A methionine in a surface loop is the landmark of this site on a DUF6908 domain-containing protein from the PVC group of bacteria. Beside it lie short strands and a helical face bearing both greasy and charged side chains. The binder is a nanobody, numbered sequentially along its chain rather than by an antibody scheme.

Target: MKALNKNTQAILDRLIAIAKAGGGHTKIDNAPGHFMAACVEIIGKVDGHNDLVSVAHYGEQNGDAMRDPDIVFEVSEIHAWPISYRNDYMGINNEAVEYDENGMFHGCRRKMQADITDCANMLLRNIAAQQGI

Starting nanobody: QVQLQESGGGLVQAGGSLRLSCAASGNISSIFVTGWYRQAPGKEREFVAGILDDVTNYADSVKGRFTISRDNAKNTVYLQMNSLKPEDTAVYYCAAILKNELSMYWGQGTQVTVSS

This is the structural model for those sequences.
């Protein structure tokens, strides 16, 4: 699996720390009207130890919240990598990494996972710049 | 930057078939997601089909009738539309998301008209 680069992992670690201080979730909206808020939520665990963390932007269509996008990360002590990408405007909700019924690694769509990592590196850099993180 | 050009629209009778094409040019190696949208007169633009890598997704209204596919040699994404209905009448737009910008890029649209 392709991990986040070092600088964007540092961004994710700061976002996670903010979410933990907020009881496992936060909405970071330091430039309302100019940039989308960043929503960060710790949503579970896999491999017994690693947190699953959602980082998302939400738009709106007909009163419905629209993920644009929502990327879920598996976070270990050393590395973080995205496992899924969701975009409600594009009808995409794809899991690149699969886990068995016990939450243990089962498989990876390697090309998709690597492409999501490239997207995630850009997303996190944009959030940091836009929100002053 | 990416430019998207749709083609293949036209007039077809209900129950007929049509194949739309979306040719991409420019920085095509950065394309992450490609999809199709449609907009009927007086309605909002709605999702039809999308493709990320080799995984496809469809709106419920078109499942089983429409198929999205990709030809990497031609940098073209297709929408095969079968069993067409008058409610499929719309302008169909191709859209793409790039890895490095996360913004959606749109084509100009192609008209599909399904007569009863």
């Amino acid at each position: 699996m392709k991990a986040l680069n070092k600088n964007t992992q540092a961004i994710l670690d700061r976002l996670i720390a903010i979410a933990k201080a907020g009881g496992g979730h936060t909405k970071i909206d330091n430039a309302p009207g100019h940039f989308m808020a960043a929503c960060v939520e710790i949503i579970g665990k896999v491999d017994g130890h690693n947190d699953l963390v959602s980082v998302a932007h939400y738009g709106e269509q007909n009163g419905d919240a629209m993920r644009d996008p929502d990327i879920v990360f598996e976070v270990s002590e050393i590395h973080a990598w995205p496992i899924s990408y969701r975009n409600d405007y594009m009808g995409i909700n794809n899991e690149a990494v699969e886990y068995d019924e016990n939450g243990m690694f089962h498989g990876c769509r390697r090309k998709m996972q690597a492409d999501i990592t490239d997207c995630a590196n850009m997303l996190l850099r944009n959030i940091a710049a836009q929100q002053g993180i | 930057q990416v430019q998207l050009q749709e083609s293949g629209g036209g007039l077809v009778q209900a129950g007929g078939s049509l194949r739309l094409s979306c040719a991409a040019s420019g920085n095509i190696s950065s394309i992450f997601v490609t999809g199709w949208y449609r907009q009927a007169p007086g309605k909002e633009r709605e999702f039809v089909a999308g493709i990320l890598d080799d995984v496809t997704n469809y709106a419920d209204s078109v499942k089983g009738r429409f198929t999205i596919s990709r030809d990497n040699a031609k940098n073209t994404v297709y929408l095969q539309m079968n069993s067409l209905k008058p409610e499929d009448t719309a302008v169909y737009y191709c859209a793409a998301i790039l890895k490095n910008e996360l913004s959606m890029y749109w084509g100009q649209g192609t008209q599909v008209t399904v007569s009863s």

All structures and binding effects here are computed predictions, not measurements. Each variant mutates the best nanobody so far, called the reference, and is compared with it.

## Variant 1: L102G

Leu102, in CDR3, rests against the target's helical Met122 and Leu123. Set against the reference, L102G is predicted to be an equivalent binder. Glycine only grazes Met122, so the leucine's packing seems dispensable. The starting design remains the reference.

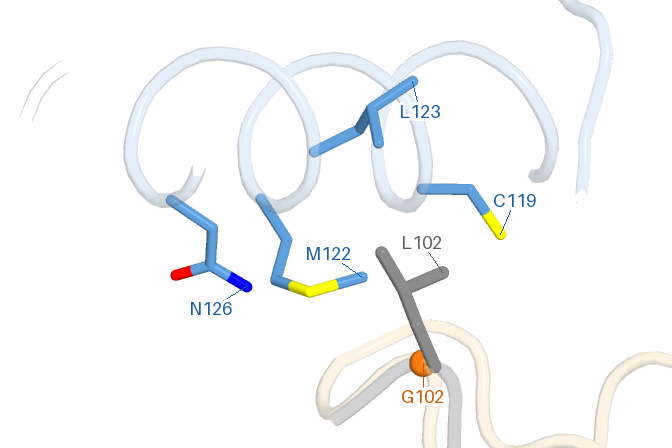
L102G near target Met122 and Leu123, with the old side chain gray, the new one orange and target residues blue. Throughout, dashed lines are the polar contacts of just the one model drawn; some don't hold up in repeat predictions, and the text doesn't count them.

## Variant 2: G50K

Gly50, in CDR2, lightly brushes the target's landmark Met90 and nearby Ile92. With G50K, the nanobody is predicted to bind far more loosely. No reliable pose emerges, probably because lysine needs room that this spot lacks. The mutation is dropped.

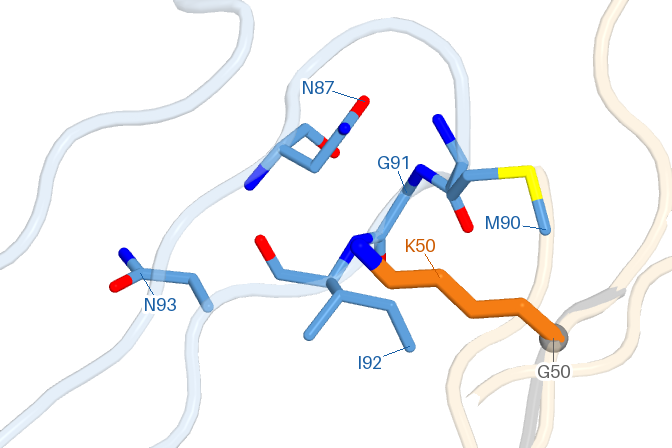
G50K laid onto the earlier pose, near target Met90, Gly91 and Ile92.

## Variant 3: G50V

The same glycine, beside target Met90 and Ile92, becomes valine. G50V makes predicted binding much weaker and is discarded. The complex again cannot be placed with confidence. Valine is compact and hydrophobic, which points to crowding rather than charge alone.

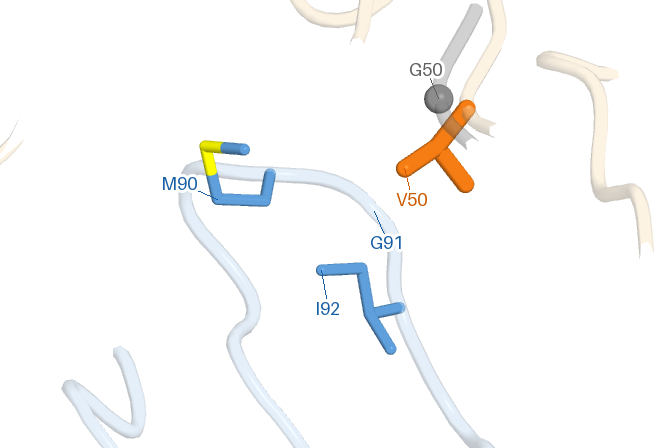
G50V beside target Met90, Gly91 and Ile92.

## Variant 4: F32I

Phe32, in CDR1, lies against target Tyr85, Asp115, Ile116 and Cys119. Between the reference and F32I, neither is clearly the better predicted binder, so the reference stays. Isoleucine keeps all these partners but Tyr85, while the nanobody's Tyr37 loses target Met90 and its Val55 loses target Met112. An aromatic ring appears optional at position 32.

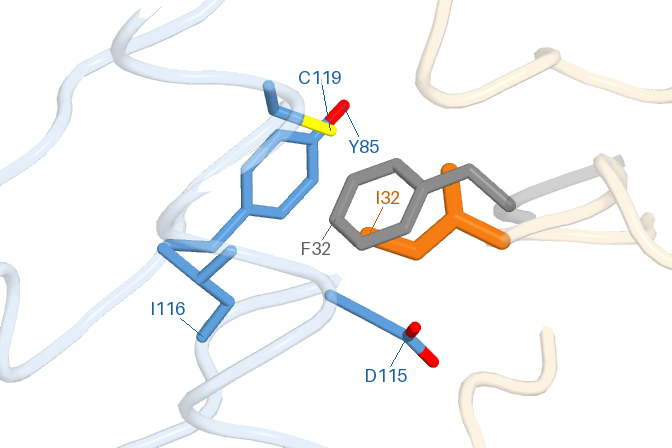
F32I with target Tyr85, Asp115, Ile116 and Cys119.

## Variant 5: N57S

Asn57, in CDR2, leans on target Gly91. N57S brings a large predicted gain in affinity and becomes the reference. Serine keeps that contact and adds a hydrogen bond to the Gly91 backbone. A short hydroxyl side chain probably suits this strand, where glycine leaves the main chain accessible. The gain comes although the nanobody's Val33 loses target Ile92 and its Tyr37 loses target Met90.

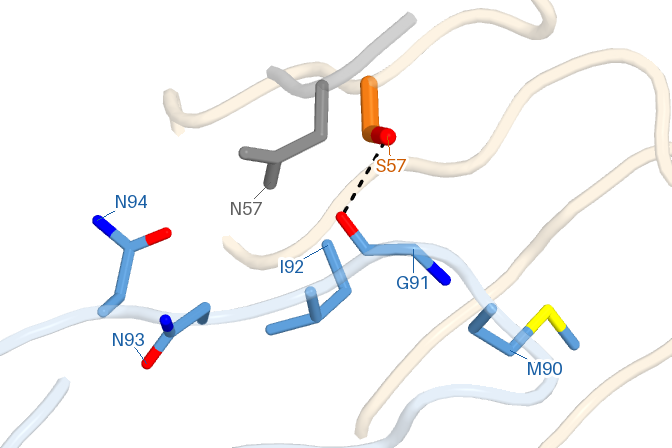
N57S beside the target stretch from Met90 to Asn94.

## Variant 6: G35P

Gly35, in CDR1, makes glancing contact with target Met90. Under G35P, predicted binding is severely impaired, and the reference stands. There is no dependable pose. Proline adds bulk and removes a backbone hydrogen-bond donor, so it may crowd the methionine or distort the nanobody's strand.

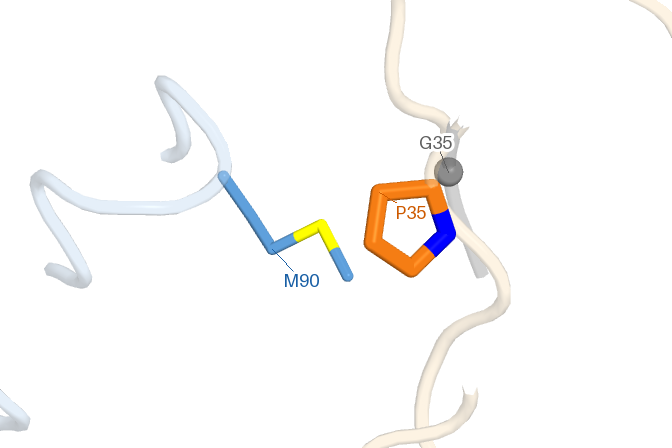
G35P laid onto the earlier pose, near target Met90.

## Variant 7: V33I

Val33, in CDR1, now packs only against target Met90. Compared with the reference, V33I is a stronger predicted binder. Isoleucine holds Met90 and also reaches the target's Tyr85 and Ile92, so its extra carbon likely fills space among these hydrophobic groups. V33I joins N57S in the reference.

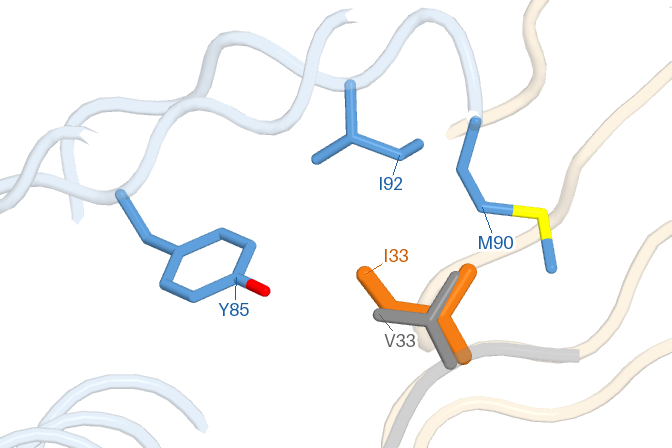
V33I among target Tyr85, Met90 and Ile92.

## Variant 8: I33G

I33G removes the side chain that now spans target Tyr85, Met90 and Ile92. This nanobody is expected to bind far less tightly, so isoleucine stays. No convincing pose remains. The series glycine, valine, isoleucine suggests that filling this hydrophobic space matters.

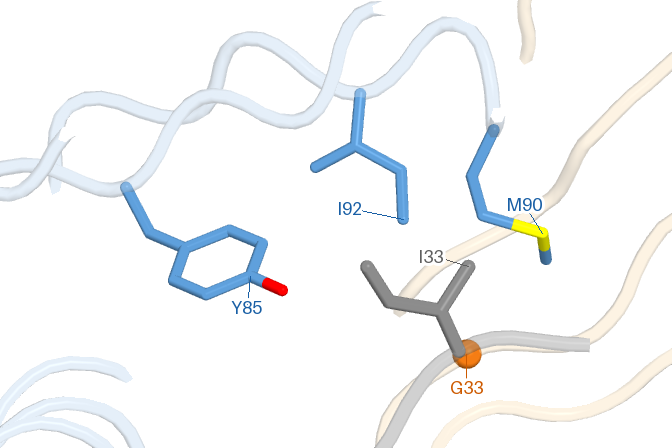
I33G with target Tyr85, Met90 and Ile92.

## Variant 9: A96V

Ala96, in CDR3, just reaches target Met90. A96V makes computed binding much weaker and is not kept. Valine has no consistent target contact. Elsewhere, the nanobody's Ser57 stops packing against target Gly91, while its Tyr37 and Val55 regain target Met90 and Met112. The branched side chain may shift the fit, but these contacts do not explain so large a loss.

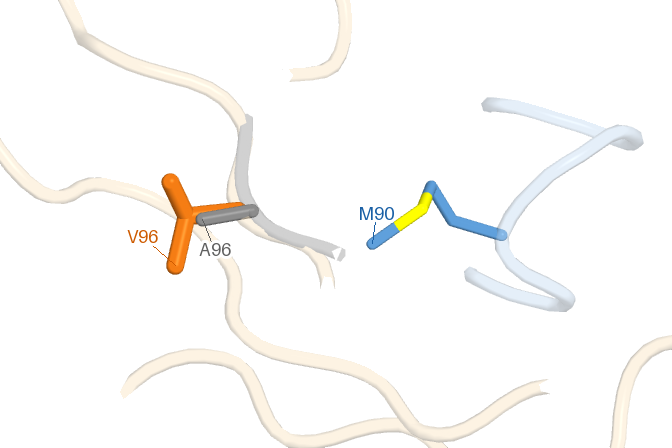
A96V near target Met90.

## Variant 10: F32L

Phe32, which contacts target Tyr85, Asp115, Ile116 and Cys119, becomes leucine. The prediction favors neither F32L nor the reference, which is retained. Leucine gives up only Ile116. The nanobody's Leu52 gains target Tyr85 and its Val55 gains target Met112, while its Lys99 loses target Cys119. Several hydrophobic shapes seem to serve here.

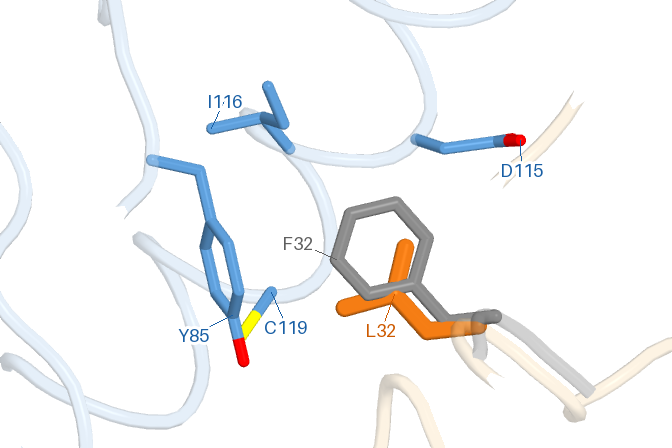
F32L with target Tyr85, Asp115, Ile116 and Cys119.

## Variant 11: G35F, L52I and N100L

Gly35 skims target Met90, Leu52 in CDR2 sits against target Ile92 and Met112, and Asn100 in CDR3 grazes target Met122. Together, G35F, L52I and N100L bring a large predicted loss in affinity, and none is kept. No trustworthy pose is found. Crowding at position 35 would fit the proline result, but no single mutation can be blamed.

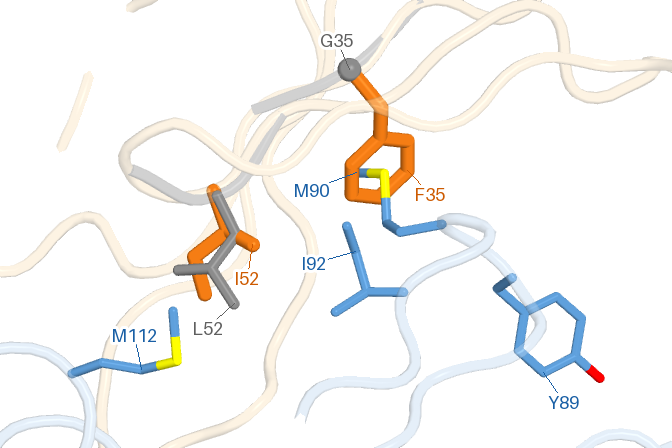
L52I and G35F laid onto the earlier pose, near target Tyr89, Met90, Ile92 and Met112.

## Variant 12: S57E

Ser57 touches target Gly91 and hydrogen-bonds to its backbone. With S57E, modelled binding is badly impaired, so serine stays. The pose becomes uncertain. Glutamate is probably too long for this close approach, and its carboxylate cannot donate a hydrogen bond as a hydroxyl can.

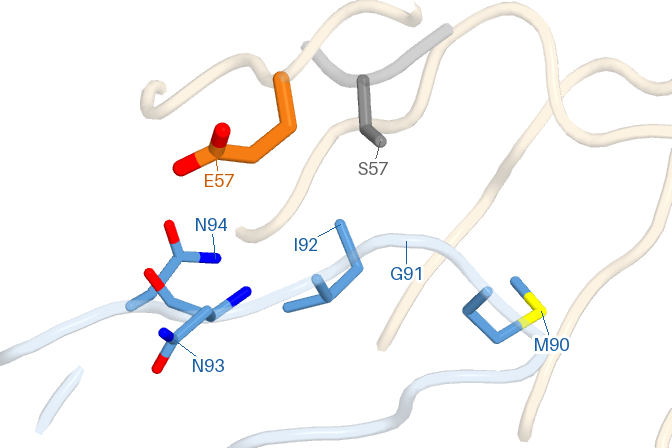
S57E beside the target stretch from Met90 to Asn94.

## Variant 13: N100D

Asn100 has only a faint contact with target Met122. Next to the reference, N100D is an equivalent binder in the prediction and is not adopted. Aspartate touches Met122 just as lightly, suggesting a peripheral position that tolerates a negative charge.

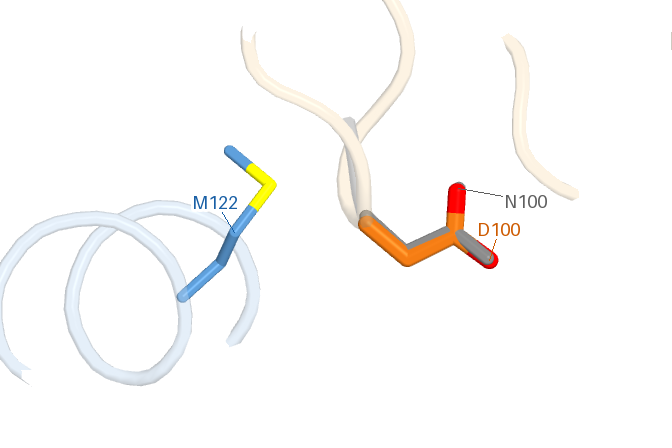
N100D near target Met122.

## Variant 14: F32L, N100S and E101D

Phe32 meets target Tyr85, Asp115, Ile116 and Cys119, while Asn100 and Glu101 in CDR3 brush target Met122. With F32L, N100S and E101D, the nanobody is predicted to bind more tightly, and all three enter the reference.

Leu32 loses Ile116, and Ser100 and Asp101 still only brush Met122. The nanobody's Leu52 picks up target Tyr85, and its Lys99 forms a salt bridge with target Asp118 that the previous reference lacks. That bridge may help. F32L alone is neutral, so the gain presumably involves the CDR3 mutations, whose separate roles are unknown.

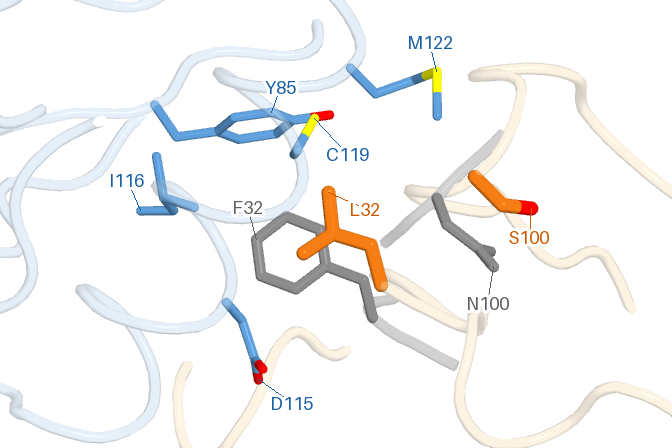
F32L and N100S with target Tyr85, Asp115, Ile116, Cys119 and Met122.

## Variant 15: S29R

Ser29, in CDR1, makes no lasting contact with the target. S29R makes predicted binding weaker and is dropped. Arginine makes no lasting contact either, so the contacts leave this loss unexplained.

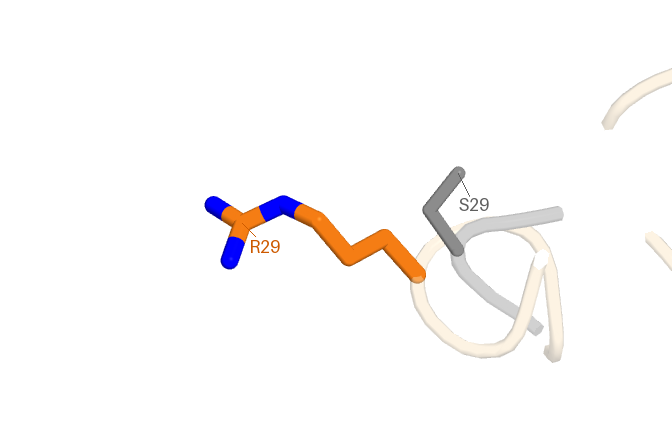
S29R, with no target residue close enough to draw.

## Variant 16: I28T

Ile28, also in CDR1, has no regular partner on the target. Of the reference and I28T, neither is predicted to bind better, and isoleucine stays. Threonine likewise finds no partner, although the nanobody's Val55 gains target Met112. Position 28 appears to lie outside the interface.

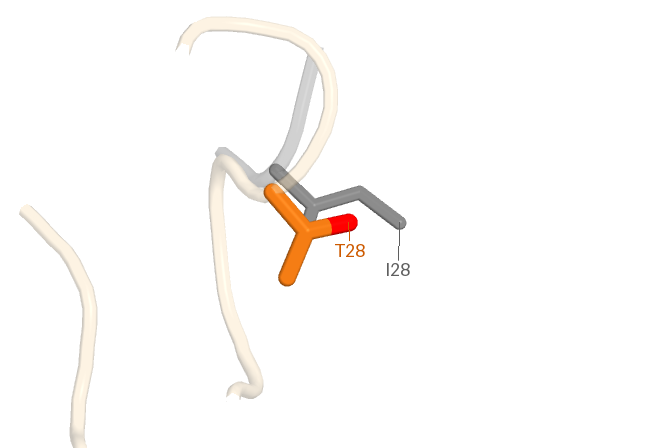
I28T, with no target residue close enough to draw.

## Variant 17: G50N

Gly50, lightly touching target Met90 and Ile92, becomes asparagine. G50N shows a large loss in computed affinity and is set aside. Once more, no reliable pose forms. Charged, hydrophobic and neutral polar replacements all fare alike, suggesting a need for glycine's small size or backbone freedom.

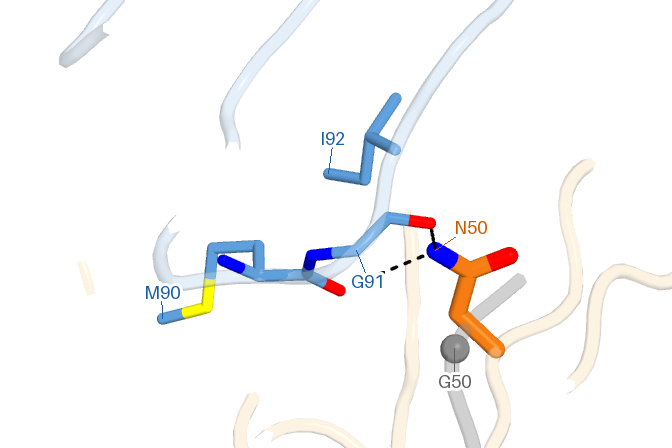
G50N beside target Met90, Gly91 and Ile92.

## What this target wants

The best design overall is variant 14, carrying F32L, V33I, N57S, N100S and E101D. It has a confidently modelled interface and is predicted to bind far better than the start.

Final nanobody: QVQLQESGGGLVQAGGSLRLSCAASGNISSILITGWYRQAPGKEREFVAGILDDVTSYADSVKGRFTISRDNAKNTVYLQMNSLKPEDTAVYYCAAILKSDLSMYWGQGTQVTVSS

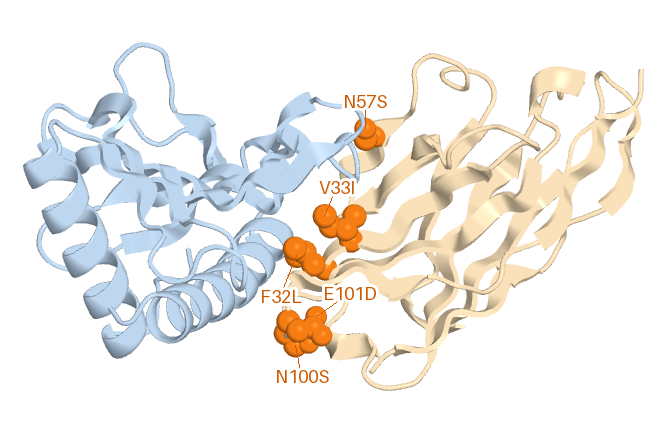
The final complex, with the target pale blue, the binder pale orange and side chains that differ from the start as orange spheres.

The predictions favor a close hydrophobic fit around target Met90, supplied by the nanobody's Ile33, Phe47, Ile97 and Met104. Isoleucine is the best residue tried at position 33, also reaching target Tyr85 and Ile92. Position 32 accepts phenylalanine, isoleucine or leucine against the target's helical face.

Along the target's backbone, the predictions favor a small hydrogen-bonding serine at position 57, facing Gly91. The modelled interface also pairs the nanobody's Tyr37 with the target's Tyr89 backbone, its Lys99 with target Asp115 and Asp118, and its Asp54 with target Arg109, though these nanobody residues are never mutated. Positions 28 and 102 appear more forgiving.

The predictions disfavor glycine at position 33, glutamate at 57 and, for unclear reasons, arginine at 29. Above all, they favor keeping the nanobody's Gly35, Gly50 and Ala96 small: each only just touches target Met90, yet every variant that enlarges one is predicted to bind far worse.